Substitutions in an antibody Fv against a carboxymuconolactone decarboxylase family protein

The target, a carboxymuconolactone decarboxylase family protein from Hyphomicrobiales: MAIDLDRIPSTYLQDYHPEVGDSFKAMRQAIATGPLDYETCEYIVIASFAQAGFEEPLKIHVTRMLNRGTPIANVKHAVEVTLGATTPLFAVVRALRWIDEAVAENAKA

The starting Fv, numbered sequentially along VH and along VL: VH: QVQLQQSGPELVRPGVSVKISCKGSGYTFTDHPMHWVKQSHAKSLEWIGVFYTKYDAPNYNQKFKGRATMTVDKSSSTAYMELARLTSEDSAIYYCARGTNYGSPFISMDYWGQGTSVTVSS VL: DIVLTQSPASLAVSLGQRATISCRASESVEFWFLDYLNWFQQKPGQPPKLLISAASKLQSGVPARFIGSGSGTDFSLNIHPVEEDDTAMYFCQQDNKQPLTFGGGTKLEIK

A model of the two together, with the target as the first chain:
């Protein structure tokens, strides 16, 4: 099942309340000017979604990385790195299963 | 100065293959993906695919999958695109185009080769 | 595939006036904090030249009179003031979802 881009929370917010949505985008753009490259930032964001249990945003960002050519093993490893720090085994495995689901859905689209 | 230098024009008969080269200079070849784009005489632009130089892997537009083969030679900073089983509909100008650095959120094709004209005639 | 529809197909604009070219996407080209919509200029016998990325980010060396705007599915390229050198084909292009796709092009002439 392909990711429905109309369901992205930032897009909904921008349509519903443009000033807030635009401010959120501007804030994210400012963060992106930092010293870490895009792929590193995305690994951190994906690992944070994994810890928080945020299935939908995790799958959206994983699909984006796959469509940039990033090997699935790199994405999975970014999640695994947090095991034993802040992310318990169950949450890591749950996220790894969500990554597998995103890969399967991306292949059908 | 970023430059993409493509191989010269090709005149071929239907049913054969053509292999186009694209040599990159003035930048680190493996820091940027390489795209291939077809432009027909009707001015339409079609994306053929991208070769992810960092990851040594291609991704093809489904329309060209099975006929197009993209490869690179990292030691010479050269990308190749081979198109098989040519028909008159494949007569076009073919471009290589560099994508933005992998560290960037952008995917944009920022520098283009001069184009390679392929003419398929009987 | 994301279909990009440009309008108009051609336009003629007086020197010094404003040219407006629109691009509509069949689905959103937004991901997180960027709109993945680019604008290219192509003069006869030349490859496309990137003018604007991410809907509104001006490429280095491109004059500020080129202004990209819009978000989501509706985008425009404004050229003001138009100059003789602006006679070209203009294409929008999305890189949000593969396959990457281009608009059908808009021919701009300076009268």

All structures and binding changes here are computed predictions, unconfirmed by measurement.

Problem. VH Y55 hydrogen-bonds to target E39 and lies against the G69, T70 and P71 loop. VL F31 rests on target I60, H61 and R64. Is VH Y55T + VL F31M worth pursuing for binding?

Solution. No, it is predicted to bind worse. Threonine reaches only P71, and methionine loses H61. Both rings probably cover surface that their replacements cannot.

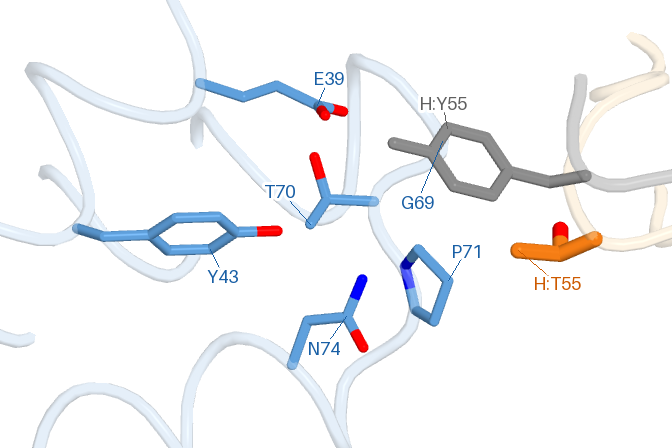
VH Y55T near target E39, G69, T70 and P71, with the old side chain gray, the new one orange and target residues blue. Each close-up shows one of several predicted models, with close polar atoms joined by dashes; the text follows the consensus of the predictions, so the two can differ.

Problem. The backbone of VH S104 hydrogen-bonds to target R68, and VL Y36 leans on target R64. Does VH S104T + VL Y36E weaken the hold?

Solution. No, the predicted hold is about the same. The backbone bond survives, and glutamate forms a salt bridge with R64, perhaps only repaying the cost of shedding water.

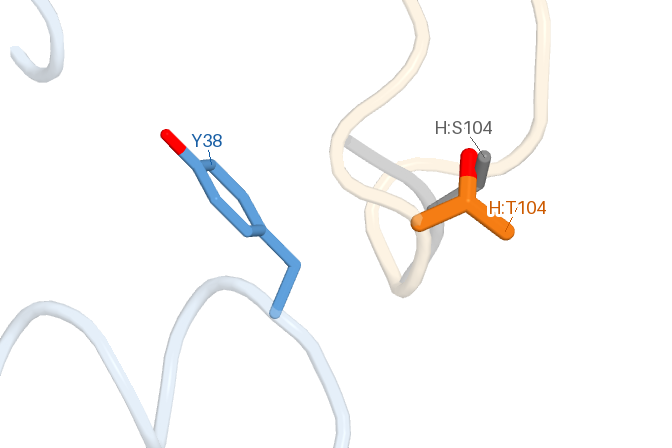
VH S104T beside target Y38.

Problem. VH Y52 hydrogen-bonds to the backbone of target N67 and lies on R68 and G69. VH I107 grazes target R64 and R68. Would VH Y52F + VH I107L disrupt binding?

Solution. No, it enhances predicted binding and becomes the baseline. Phenylalanine gives up the bond but covers N67 through G69, while leucine settles against R68. Close packing may matter more here than the hydroxyl.

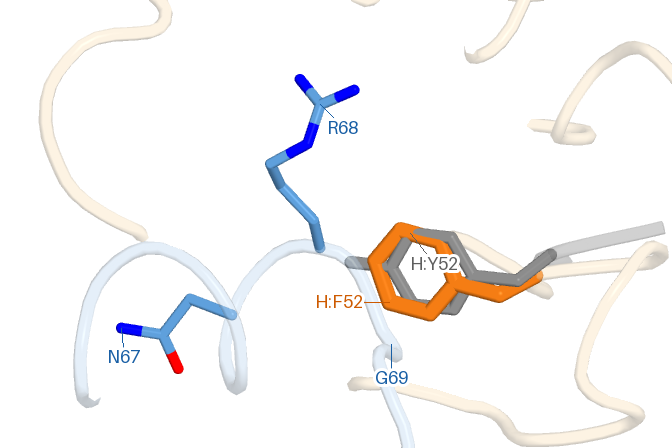
VH Y52F with target N67, R68 and G69.

Problem. VH F52 now covers target N67 through G69, and VH Y102 bonds to target R68 through its backbone. Would VH F52L + VH Y102F make the binder better?

Solution. Probably not; the prediction is worse. The backbone bond holds, but leucine touches only R68, suggesting that a flat ring fits this stretch better.

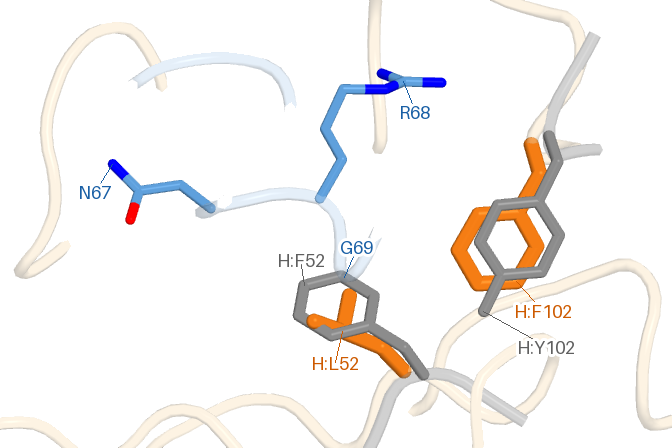
VH F52L + VH Y102F with target N67, R68 and G69.

Problem. VH N59 brushes target N67. VL F33 lies against target K25 and R28, with a backbone bond to Q29. Is VH N59L + VL F33E worth pursuing?

Solution. Yes, it is predicted to bind better, and both substitutions enter the baseline. Leucine remains peripheral. Glutamate keeps the old contacts, touches target F24 and hydrogen-bonds to target S10. An acid plausibly suits the basic neighbors, though its contribution is not isolated.

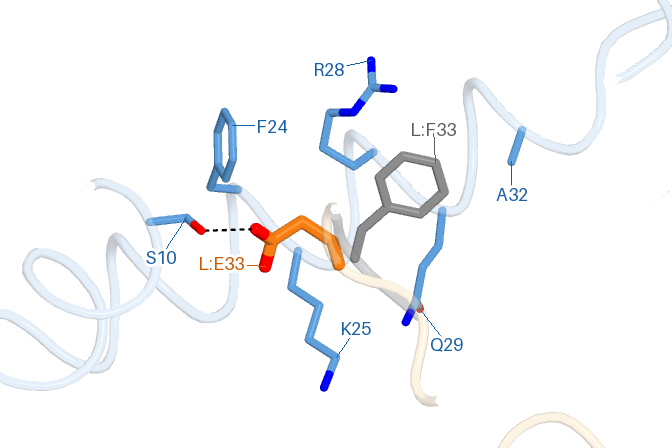
VL F33E among target S10, F24, K25, R28 and Q29.

Problem. VH Y55 links target E39 to the G69 loop, and VL D35 forms a salt bridge with target K25. Does VH Y55K + VL D35V loosen the hold?

Solution. Yes, the modelled hold is reduced. Lysine bonds to the backbone of target L66 instead of pairing with E39, and valine cannot keep the salt bridge. VH Y102 and VH S104 also lose their bonds to target R68. Any of these losses could contribute.

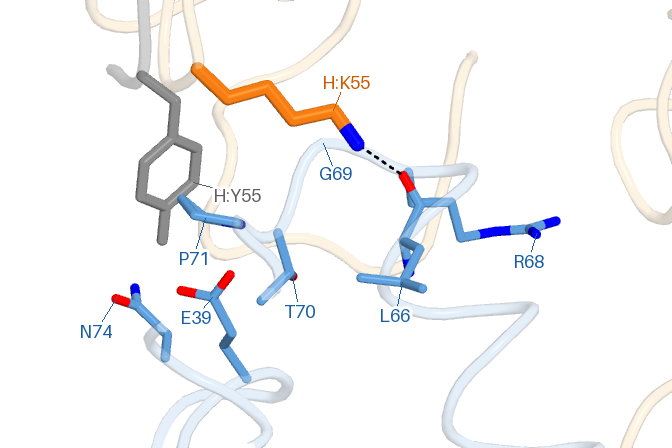
VH Y55K near target E39, L66, G69 and P71.

Problem. VH S104 bonds to target R68 through its backbone, while VH F106 hardly reaches it. Would VH S104L + VH F106S disrupt binding?

Solution. No, predicted binding improves, giving a new baseline. Local contacts are unchanged and do not explain the gain. Farther away, VL E30, VL F31 and VL W32 pick up target Q14, I8 and F24 respectively, while VL E33 loses S10 and F24. The Fv may be seating slightly differently.

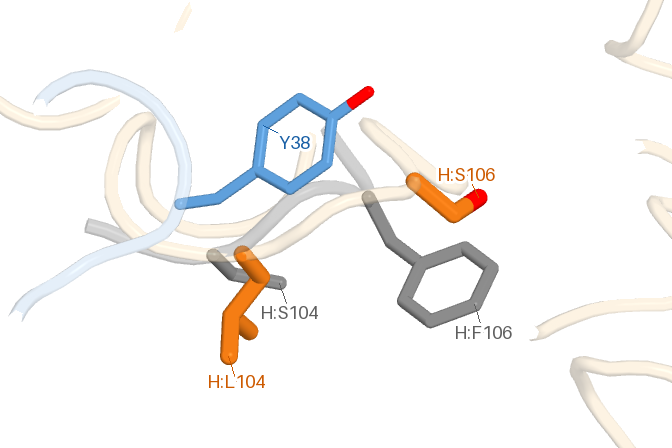
VH S104L + VH F106S beside target Y38.

Problem. VH L59 now rests on target N67, and VH G103 makes a backbone-to-backbone bond with target Y38. Would VH L59N + VH G103K make the binder better?

Solution. Probably not; the prediction looks unchanged. Asparagine makes only glancing contact, while lysine keeps the bond and touches target D37 without forming a salt bridge. Neither old side chain seems essential, unless the effects cancel.

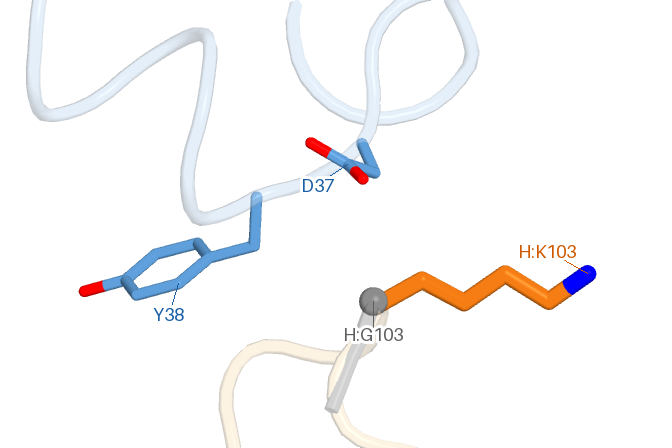
VH G103K with target D37 and Y38.

Problem. VH F52 sits on target R68 and G69, and the VH Y102 backbone bonds to R68. Is VH F52M + VH Y102R worth pursuing?

Solution. No, it is expected to bind worse. The Fv shifts, both new residues merely skim the target, and the backbone bonds to target R68 from VH 102 and to target Y38 from VH G103 disappear. The rings may help position these loops.

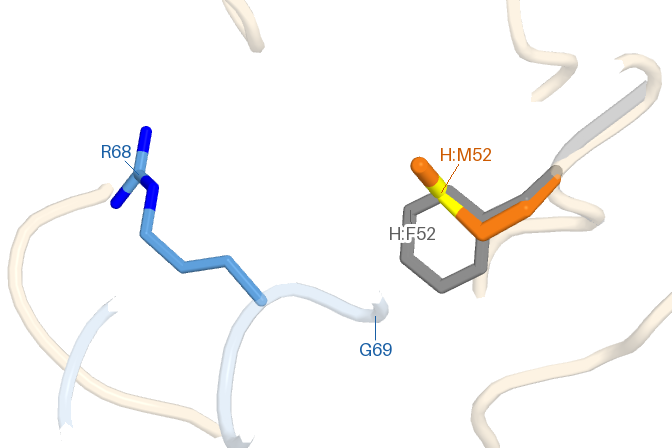
VH F52M near target R68 and G69, with the old binder laid onto the new pose.

Problem. VH F52 contacts target R68 and G69, while VL Y36 now only grazes target Y38 and R64. Does VH F52L + VL Y36F reduce the hold?

Solution. Yes, the predicted hold is greatly reduced. Phenylalanine lies against R64, but leucine keeps only G69, and neighboring VH Y55 and VH L59 lose contacts. Losing the VH ring may again matter, though the contacts do not explain so large a drop.

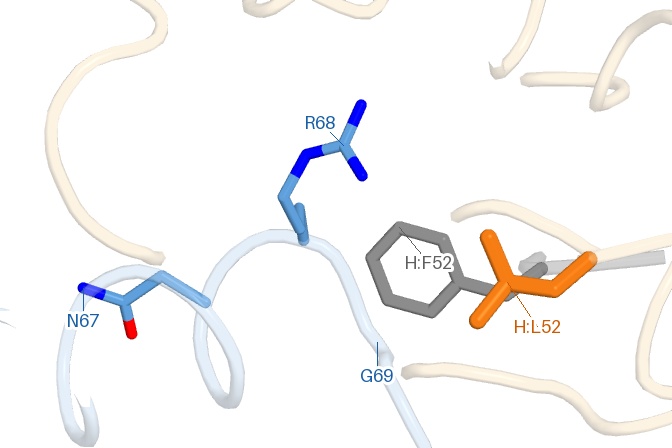
VH F52L with target N67, R68 and G69.

Problem. VH F52 and VH Y102 both meet target R68, one by its ring and one by its backbone. Would VH F52L + VH Y102A disrupt binding?

Solution. Yes, modelled binding suffers. The Fv shifts, leucine touches only target G69, and alanine makes no lasting contact. Every mutant lacking a ring at VH 52 has fared worse, although each carries a second substitution.

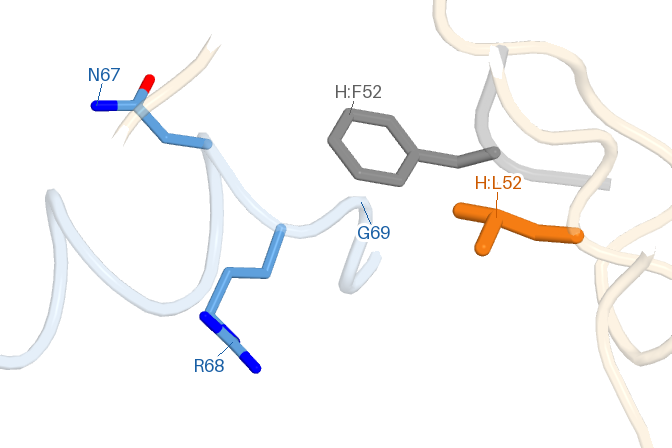
VH F52L beside target N67, R68 and G69.

Problem. VH P105 rests on target Y38 and bonds through its backbone to R68. VL L34 brushes target K25. Would VH P105Y + VL L34D make the binder better?

Solution. Probably not; the prediction is worse. Tyrosine keeps both contacts and adds target A32, while aspartate forms no salt bridge with K25. The contacts leave the decline unexplained.

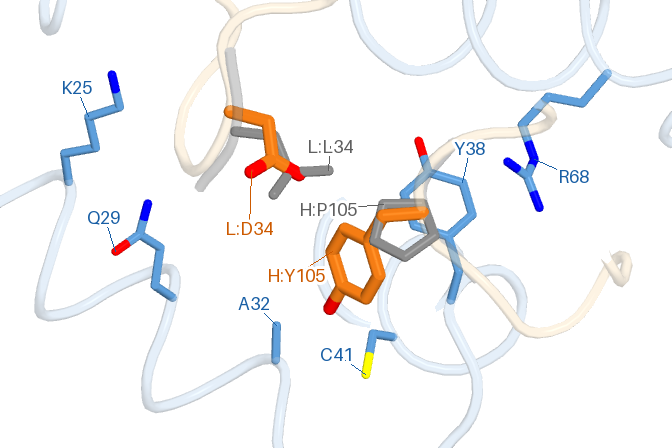
VH P105Y + VL L34D among target K25, A32, Y38 and R68.

Problem. VH S106 scarcely meets target R68, while VL F31 nestles among target I8, I60, H61 and R64. Is VH S106T + VL F31I worth pursuing?

Solution. No, it is predicted to bind worse. Threonine stays peripheral, and isoleucine, like methionine earlier, loses H61. VL N96 also loses its backbone bond to R64. New polar contacts from VL to target Q14 and R64 apparently cannot make up for the ring.

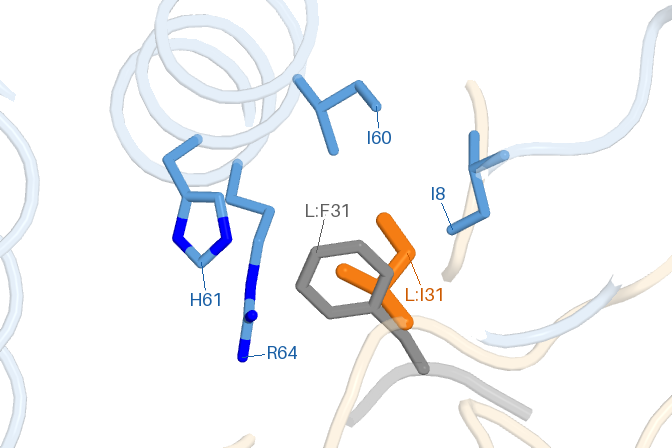
VL F31I among target I8, I60, H61 and R64.

Problem. VH P105 contacts target Y38 and R68, and VL S28 skims target T11. Does VH P105V + VL S28Y weaken the hold?

Solution. No, the computed hold is essentially unaffected. Valine preserves the contacts of proline, so a compact side chain seems sufficient there. Tyrosine lies against target R7 and T11 without evident benefit.

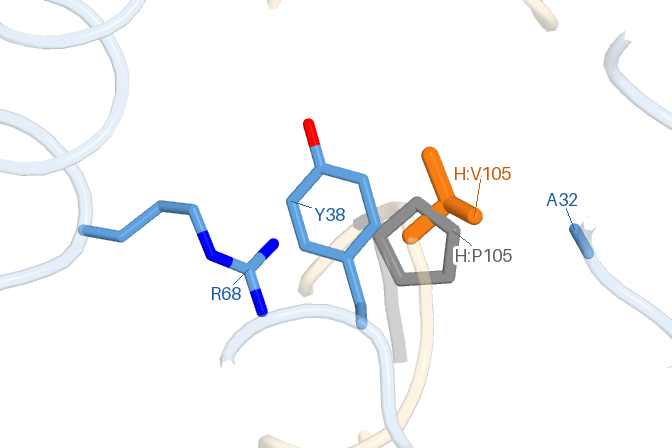
VH P105V with target A32, Y38 and R68.

Problem. VL F31 spans target I8, I60, H61 and R64, and VL Q98 touches target N67 and hydrogen-bonds to its backbone. Would VL F31K + VL Q98F disrupt binding?

Solution. Yes, predicted binding is severely disrupted. Lysine retains only R64, and phenylalanine touches N67 but cannot make the bond. VL N96 again loses its backbone bond to R64. A positive charge probably suits a greasy patch bordered by arginine poorly.

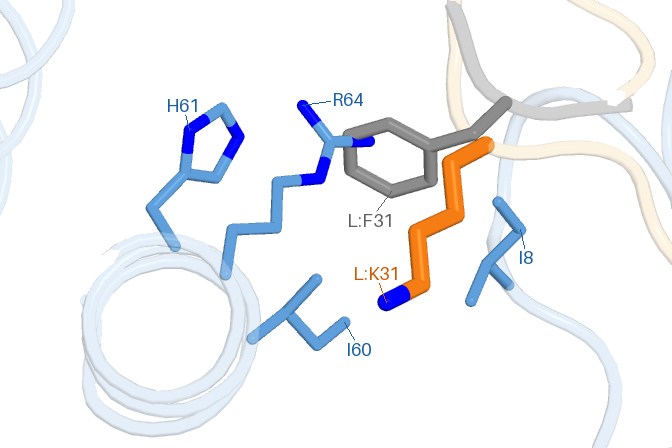
VL F31K among target I8, I60, H61 and R64.

The best design is the standing baseline, VH Y52F + VH N59L + VH S104L + VH F106S + VH I107L + VL F33E, predicted to bind far better than the start: VH: QVQLQQSGPELVRPGVSVKISCKGSGYTFTDHPMHWVKQSHAKSLEWIGVFFTKYDAPLYNQKFKGRATMTVDKSSSTAYMELARLTSEDSAIYYCARGTNYGLPSLSMDYWGQGTSVTVSS VL: DIVLTQSPASLAVSLGQRATISCRASESVEFWELDYLNWFQQKPGQPPKLLISAASKLQSGVPARFIGSGSGTDFSLNIHPVEEDDTAMYFCQQDNKQPLTFGGGTKLEIK

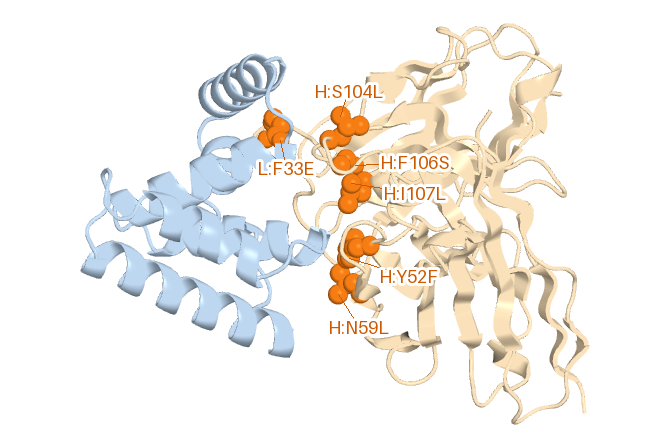
The final complex, with the target pale blue, the binder pale orange and the changed side chains as orange spheres.

So what does this target want? Because substitutions come in pairs, each preference is an inference. The predictions favor phenylalanine at VH 52 against target R68 and G69, tyrosine at VH 55 between target E39 and the G69 loop, and phenylalanine at VL 31 against target I60 and H61. VL W32, never varied, lies among target F24, R28, V45, F49 and H61.

Around these rings, the favored design places acids at VL 30, 33 and 35 near target K25 and R28, and VH K54 opposite target E39. The amides of VL N96 and VL Q98 bond to target R64 and N67. VH 102 to 105 grips target Y38 and R68 mainly by backbone bonds and tolerates several side chains, with leucine at VH 104, serine at VH 106 and leucine at VH 107 in the best combination.

The predictions argue against replacing the rings at VH 52, VH 55 and VL 31 with aliphatic or basic side chains, and against pairs that sacrifice the bonds to target K25, N67 or R68. An added contact or salt bridge does not by itself bring a predicted gain.